Student: The target is the Roseiflexus protein annotated as large ribosomal subunit protein bL12 C-terminal domain-containing protein, and the binder is an antibody Fv.

Target sequence: MDSLERERLSTLMKQVHLLERKVDFLLQHLHLEYQEEEPGLMVRPQIEALLKQGKQIEAIKLYRLETGLGLKEAKDAIEKIDKELKGKR

Starting design: VH: QVQLVESGPALVKPTQTLTLTCSFSGFSLSDSLIDVSWIRQPPGKALEWLALITGIDLKAYSSSLKTRLTISKDTSKSQVVLTMTNMDPVDTATYYCARTIFDDDDPYYYIDLWGRGTLVTVSS VL: QPVLTQPPSASGTPGQRVTISCSGSSSNIGDYPVSWYQQVPGTAPKLLIYGNNKRPSGVPDRFSGSKSATSASLAISGLQSEDEADYYCAAPDDSSADPIVFGGGTKLTVL

Backbone model:
């Protein structure tokens, strides 16, 4: 990593830290607690609906698009969710 | 009898929006393993994947061109449409639509059938 | 700066064996199968190899593919004049999240 790249990285890290502090201030002021969500949580209902229809391939594609994860990771995640759904009740 | 055919303008002026239509036959997007992609190739240069669309309207766009691209489909007409905004002379290329296969066992995409392509020239 | 790197050109004489390399990374070829496309000048590309080493119907068995670590190779044995074309590798890329990225292409000349 050359000196220009090191300077840019340092600047970005300072900007990220400042943003984190601003977000923490807003959360505290609003009396909110941020909970880190697992990848794909926002589309979980759509994923479950697709899996109930037997549409695992479409669920993999949706999960990848929403999360930005790799195809292999998305397939593994969908298989895990599918097992969880079949294991419940 | 399986084919894809591209149609659209041969000439576009800078800043205009390009709209290309892919008419396909002999297969259905109801098959979850089949998607349609757009790919372009500037004269004498490499292939560049642009976008794909699934039968359930999931869409993926090239990370480098995402803000300029929109893909859509009309299932009743077996058509896929690509729109690309703010055209520039560097966007001069042959544009292909292609049948894209998803292999779910070893998950990846590949292209098994290409259209003949349509040349789009961006010039004043 | 293509994600997948190919030599810009390759050459051989009729009857010889030629290989074309495709170099990637752990975010693409390292995790995913590679496909290869042949483009005869003035025509659309066609699928030559999928799944690293599988040939679709109609592709002669003198075309073969292989993968090792983060690199892939296309081999053409018994080189013929009609093999003069551009060759592209492709794979998914997790770094960009693009489902397909192409190599820069290799122009094969048959001497």
């Amino acid at each position: 990593m050359d000196s220009l790249e090191r300077e840019r990285l340092s600047t970005l890290m300072k900007q990220v830290h400042l943003l984190e502090r601003k977000v923490d201030f807003l959360l505290q002021h609003l009396h909110l607690e941020y909970q880190e969500e697992e990848p794909g949580l926002m589309v979980r209902p759509q994923i479950e609906a697709l899996l109930k229809q037997g549409k695992q391939i479409e669920a993999i594609k949706l999960y990848r698009l929403e999360t930005g994860l790799g195809l292999k990771e998305a397939k593994d995640a969908i298989e895990k969710i599918d097992k969880e759904l079949k294991g419940k009740r | 009898q399986v084919q894809l055919v591209e149609s659209g303008p041969a000439l576009v002026k800078p800043t205009q929006t390009l709209t290309l239509t892919c008419s396909f036959s002999g297969f259905s997007l109801s098959d979850s393993l089949i998607d349609v992609s757009w790919i372009r190739q500037p004269p004498g240069k490499a292939l560049e994947w642009l976008a794909l669309i699934t039968g359930i309207d999931l869409k993926a766009y090239s990370s480098s061109l995402k803000t300029r691209l929109t893909i859509s489909k009309d299932t009743s007409k077996s058509q896929v449409v690509l729109t690309m905004t703010n055209m520039d002379p560097v966007d001069t290329a042959t544009y292909y639509c292609a049948r894209t296969i998803f292999d779910d066992d070893d998950p990846y995409y590949y292209i098994d059938l290409w259209g003949r392509g349509t040349l789009v020239t961006v010039s004043s | 700066q293509p994600v997948l790197t190919q030599p810009p050109s390759a050459s051989g004489t009729p009857g010889q064996r030629v290989t074309i390399s495709c170099s990637g990374s752990s975010s693409n070829i390292g995790d995913y199968p590679v496909s290869w496309y042949q483009q005869v000048p003035g025509t659309a590309p066609k699928l030559l190899i999928y799944g690293n080493n599988k040939r679709p119907s109609g592709v002669p068995d003198r075309f073969s593919g292989s993968k090792s670590a983060t690199s892939a190779s296309l081999a053409i044995s018994g080189l013929q004049s009609e093999d003069e074309a551009d060759y592209y590798c492709a794979a998914p890329d997790d770094s960009s999240a693009d489902p397909i990225v192409f190599g820069g292409g290799t122009k094969l000349t048959v001497l």

Where is the site?

Tutor: On a mostly helical surface, where target I57 and L71 lie among the charged E58, K61, R64, K72, E73 and K75. All structures and binding outcomes here are computed rather than measured. Antibody residues are marked heavy or light and numbered sequentially along each chain; unmarked residues are the target's. The parent is the best design so far.

Student: Is the antibody predicted to bind better with heavy Y108K + light D93K?

Tutor: No, far worse. In the parent, these CDR-H3 and CDR-L3 residues only graze L71 and R64, respectively. The mutant cannot be placed reliably, so contacts offer no explanation, though two new lysines may be unwelcome near this positive surface.

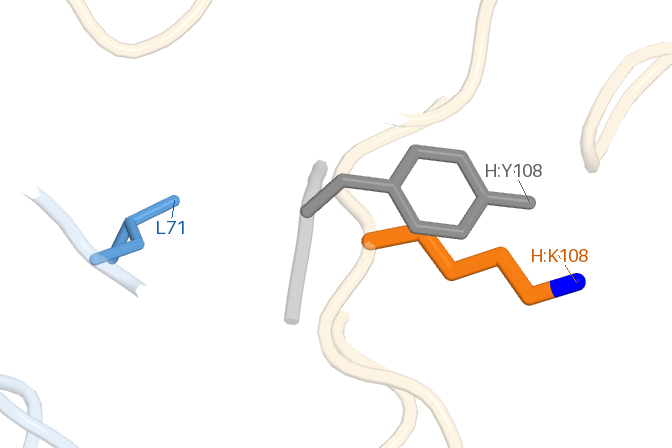
Heavy Y108K near target L71, overlaid on the parent's pose, with the old side chain gray, the new orange and the target blue. These views use one predicted model apiece and draw its polar contacts as dashes; only those that persist from model to model count as bonds in the text.

Student: How does heavy L33Y + light D31R fare against the parent?

Tutor: It fares better in the prediction and becomes the parent. In CDR-H1, tyrosine rests against I57 as leucine did. In CDR-L1, arginine keeps a backbone hydrogen bond to K72 and adds a salt bridge with E73. Heavy S32 also gains a hydrogen bond to E58, and heavy D106 a salt bridge with K72. Charge pairing plausibly helps, but neither mutation is tested alone.

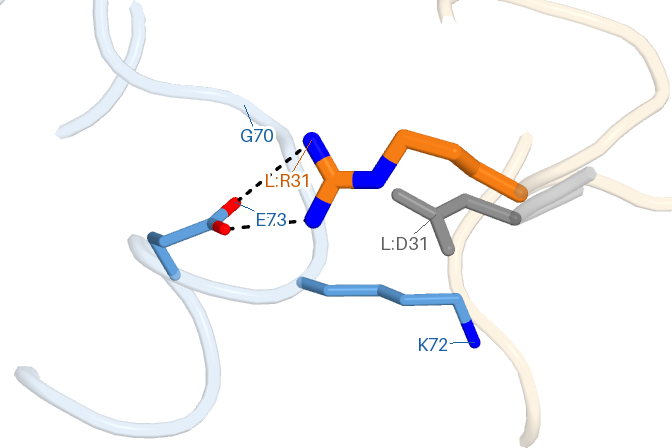
Light D31R beside target G70, K72 and E73.

Student: Which way does predicted binding move with heavy D35W + light Y32G?

Tutor: Sharply downward. In the parent, heavy D35 in CDR-H1 pairs with K61, while light Y32 in CDR-L1 lies against L71 and K72 and hydrogen-bonds to the L71 backbone. The mutant has no dependable pose; losing either the charge or the ring could be responsible.

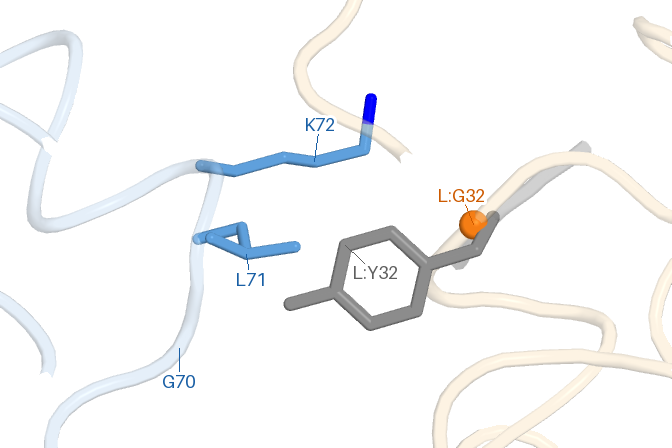
Light Y32G overlaid on the parent's pose, with target G70, L71 and K72.

Student: Is modelled binding preserved, improved or reduced following heavy D105K + light P99Q?

Tutor: Improved, so both carry forward. Heavy K105 in CDR-H3 retains the backbone hydrogen bond to K75. Light Q99 in CDR-L3 brushes R64 and L65, where proline made no lasting contact. Around K72, heavy D106 trades its salt bridge for a backbone hydrogen bond. These shifts reveal no clear cause.

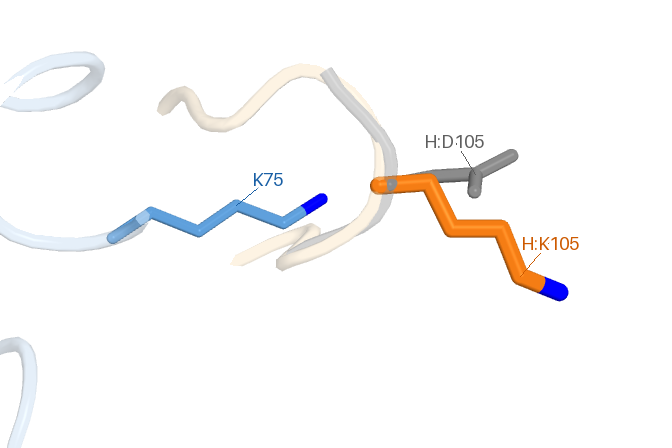
Heavy D105K beside target K75.

Student: Is binding expected to be better with heavy P107L?

Tutor: No, worse. Leucine meets L71, K72 and K75 just as proline does, but neighbouring heavy K105 and heavy D106 lose their backbone hydrogen bonds to the target. Proline's rigid ring probably holds CDR-H3 in shape for them.

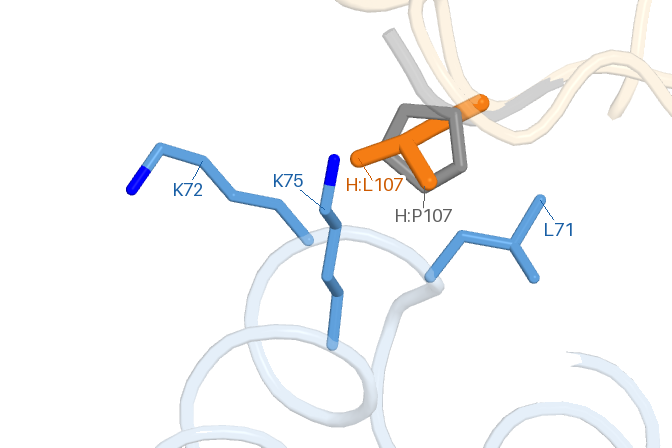
Heavy P107L among target L71, K72 and K75.

Student: Briefly, how does heavy Y108F fare?

Tutor: About equally in the model, and the parent stays. Either ring only skims L71, suggesting that the hydroxyl contributes little.

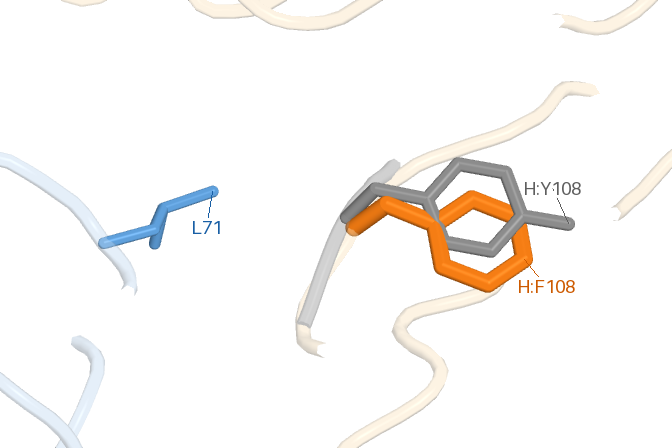
Heavy Y108F near target L71.

Student: Where does computed binding go with heavy P107L + light Q99W?

Tutor: Downward. Tryptophan lies against K61, R64 and L65, making fuller contact than glutamine. Yet the CDR-H3 backbone bonds vanish as with heavy P107L alone, and the added packing apparently cannot compensate.

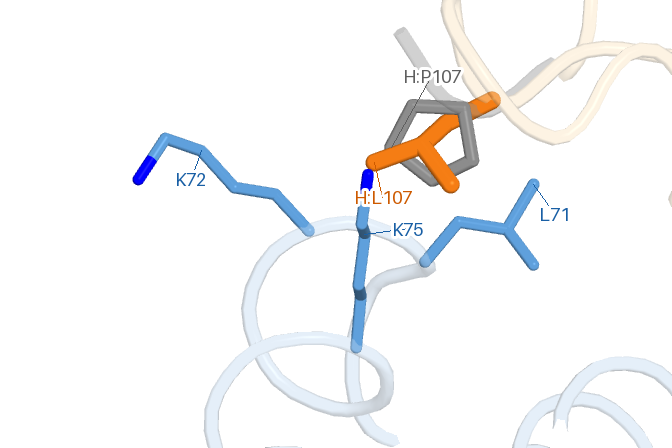
Heavy P107L with target L71, K72 and K75.

Student: Does light P92T preserve, improve or reduce predicted binding?

Tutor: It improves it, giving a new parent. Both side chains contact L71 from CDR-L3, but nearby light D94 now hydrogen-bonds to the L71 backbone. Replacing this proline may let the loop settle into a better fit.

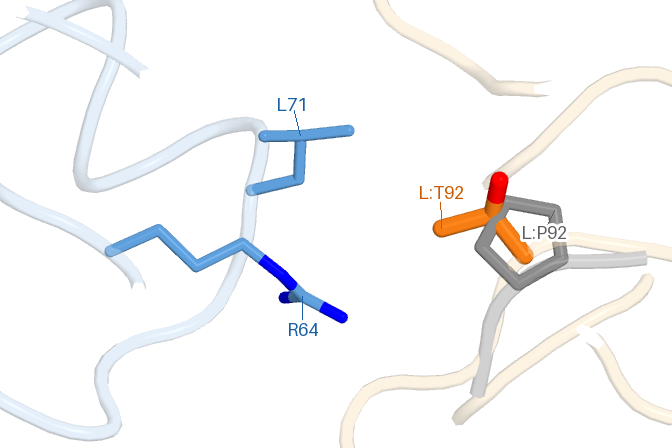
Light P92T beside target R64 and L71.

Student: Does the model favor heavy F102I over the parent?

Tutor: No, it does worse. Isoleucine still reaches I57, K61 and L71, but elsewhere in CDR-H3, heavy D104 and heavy D106 lose backbone hydrogen bonds to K75 and K72. The broad aromatic ring may brace the loop better than a smaller, branched side chain.

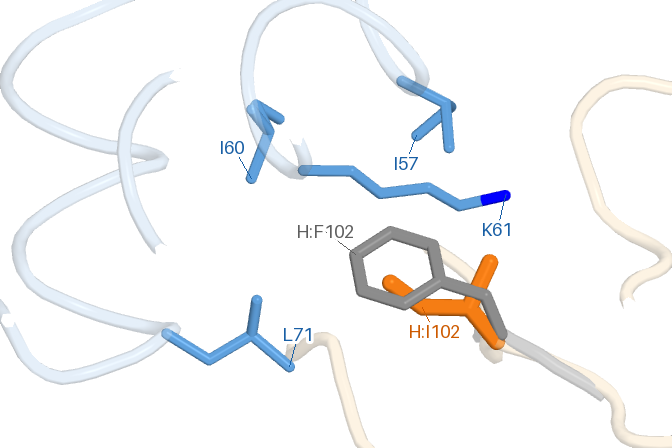
Heavy F102I among target I57, I60, K61 and L71.

Student: How does the heavy S32A + heavy F102V mutant compare?

Tutor: It is predicted to fare far worse. Alanine lacks the hydroxyl for serine's hydrogen bond to E58. Valine keeps contact with K61 but falls short of I57 and L71. That fits a need for bulk at heavy 102, although the two effects cannot be separated.

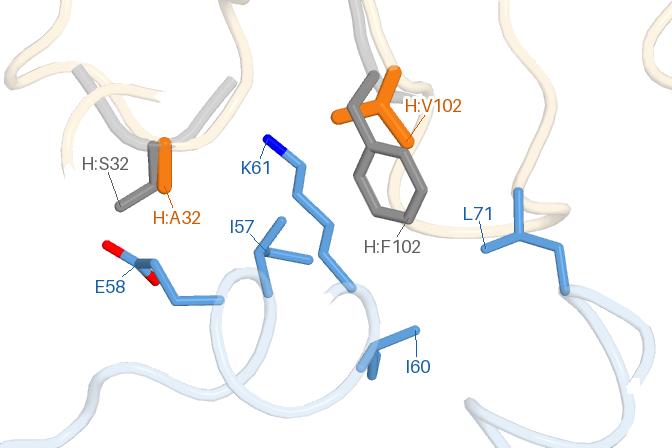
Heavy S32A + heavy F102V with target I57, E58, K61 and L71.

Student: Which direction does modelled binding take with heavy Y108K alone?

Tutor: Downward. Lysine grazes L71 as tyrosine does, but heavy D106 loses its backbone bond to K72. Since phenylalanine is tolerated, a ring here may support the loop, or positive charge may disturb it.

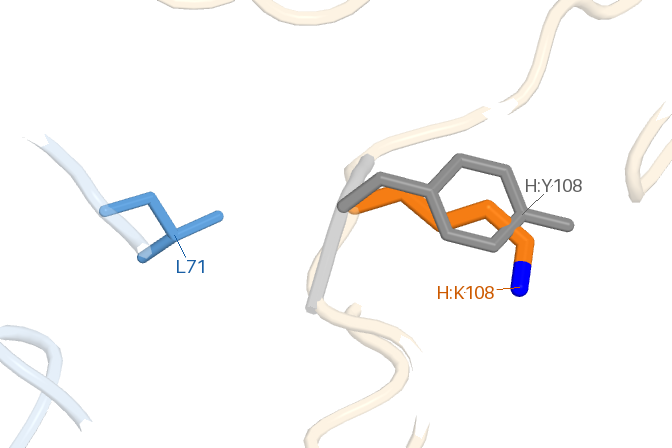
Heavy Y108K beside target L71.

Student: Is predicted binding preserved, improved or reduced after heavy S32Q + light D94Q?

Tutor: Greatly reduced. Heavy Q32 reaches K55 and the I57 backbone but gives up the hydrogen bond to E58. Light Q94 loses aspartate's salt bridge with R64, its contact with G70 and its bond to the L71 backbone. Light Y32 loses its hydrogen bonds too. Removing the acidic anchor is a plausible cause, but either mutation could contribute.

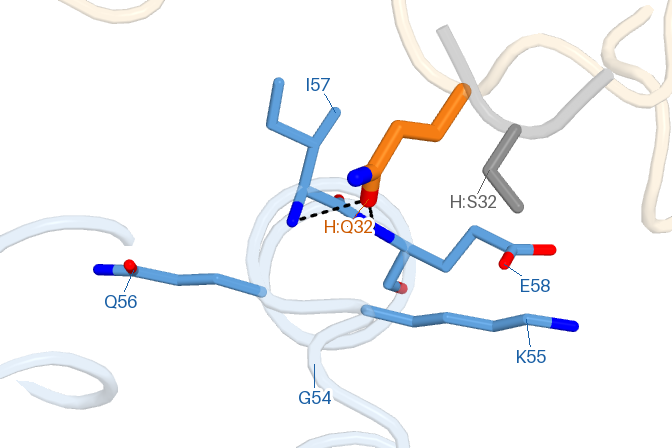
Heavy S32Q near target K55, I57 and E58.

Student: Should we expect better binding with heavy P107L + heavy Y109R?

Tutor: No, worse. Leucine keeps proline's contacts, and the neighbouring backbone bonds disappear again. Heavy Y109, also in CDR-H3, only brushes K61, whereas arginine brings positive charge close to K61 and R64, which may add repulsion.

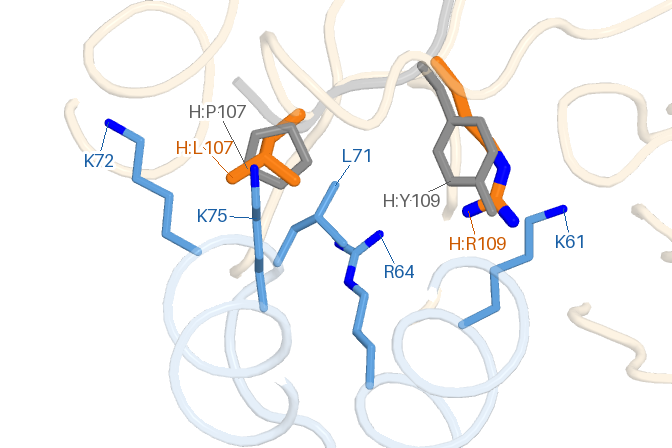
Heavy P107L + heavy Y109R with target K61, R64, L71, K72 and K75.

Student: How does heavy P107W + heavy Y109F fare?

Tutor: Worse, by prediction. Phenylalanine gains contact with L71, but tryptophan sits against I57, I60 and K75, leaving L71 and K72. Heavy D104 and heavy K105 lose their backbone bonds to K75, again suggesting that the loop depends on proline.

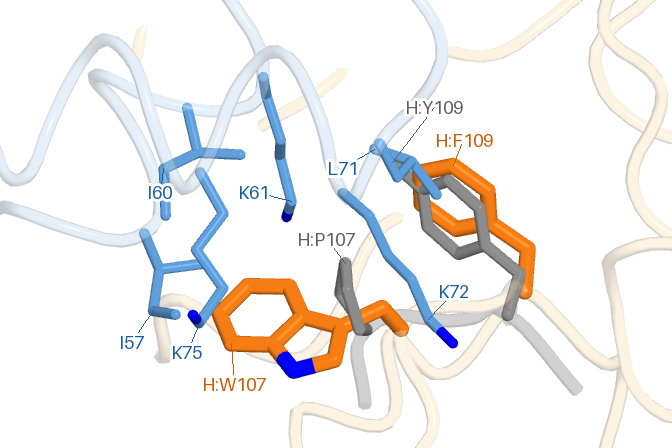
Heavy P107W + heavy Y109F with target I57, I60, L71 and K75.

Student: Which way does computed binding move with heavy D106E + light T92V?

Tutor: It stays about flat, so the parent remains. Glutamate keeps the backbone bond to K72, and valine contacts L71 like the similarly shaped threonine. Unless the mutations offset each other, threonine's hydroxyl seems dispensable.

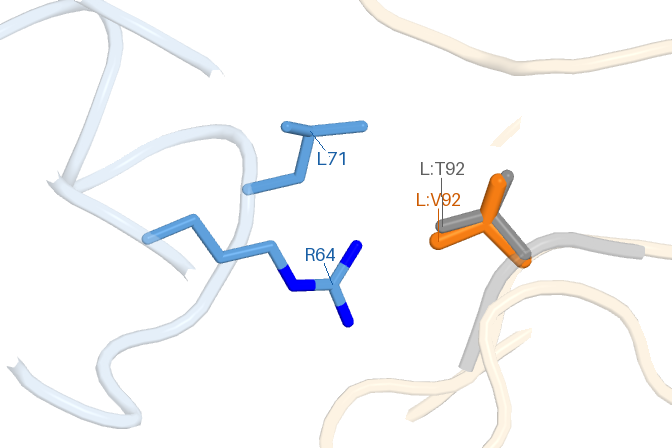
Light T92V beside target R64 and L71.

Student: Is modelled binding preserved, improved or reduced following heavy D35F?

Tutor: Greatly reduced. The salt bridge with K61 gives way to a glancing contact, despite new packing from heavy T54 and heavy Y109. Together with the earlier mutant containing heavy D35W, this suggests that K61 needs a small acidic partner here, which a bulky ring cannot replace.

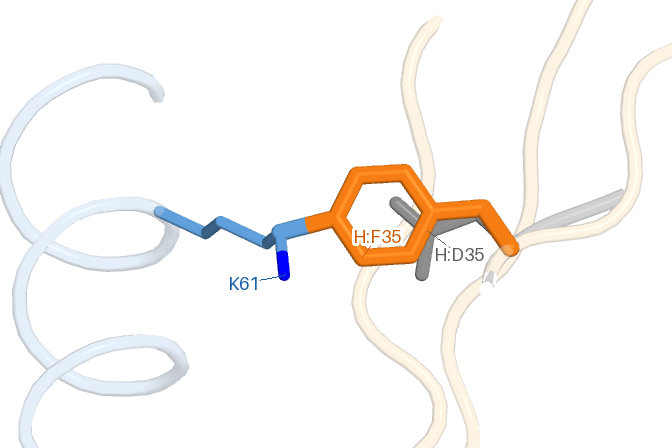
Heavy D35F beside target K61.

Student: Which design is best overall?

Tutor: The one carrying heavy L33Y + heavy D105K + light D31R + light P92T + light P99Q. It is predicted to bind far better than the start, with a confidently modelled interface.

Final design: VH: QVQLVESGPALVKPTQTLTLTCSFSGFSLSDSYIDVSWIRQPPGKALEWLALITGIDLKAYSSSLKTRLTISKDTSKSQVVLTMTNMDPVDTATYYCARTIFDDKDPYYYIDLWGRGTLVTVSS VL: QPVLTQPPSASGTPGQRVTISCSGSSSNIGRYPVSWYQQVPGTAPKLLIYGNNKRPSGVPDRFSGSKSATSASLAISGLQSEDEADYYCAATDDSSADQIVFGGGTKLTVL

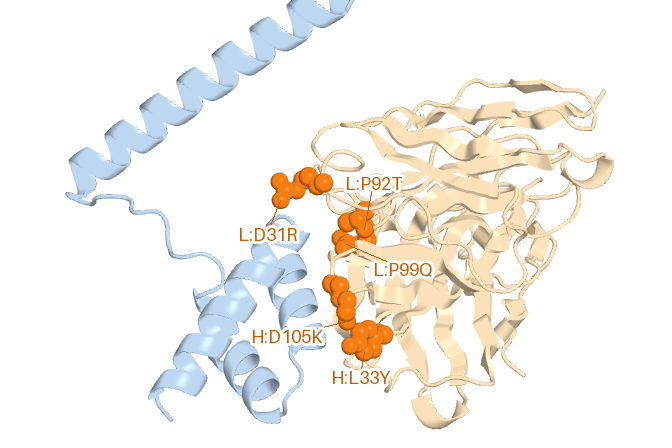
The final complex, with the target pale blue, the antibody pale orange and the side chains that differ from the start as orange spheres.

Student: What does this target want from a binder?

Tutor: The predictions favor a hydrophobic centre surrounded by complementary charges. Aromatic heavy F102 spans I57, K61 and L71, while light Y32 and a small branched residue at light 92 also cover L71. Acidic heavy D35 and light D94 pair with K61 and R64, light R31 pairs with E73, and heavy S32 hydrogen-bonds to E58. Support for light R31, light Y32, light D94 and heavy S32 comes only from paired mutations.

They also favor a CDR-H3 shaped for backbone bonds to K72 and K75, with proline at heavy 107 and an aromatic ring at heavy 108. They disfavor shrinking heavy F102, replacing heavy P107, removing the acidic anchors, and putting positive charge at heavy 108 or, less certainly, heavy 109 and light 93.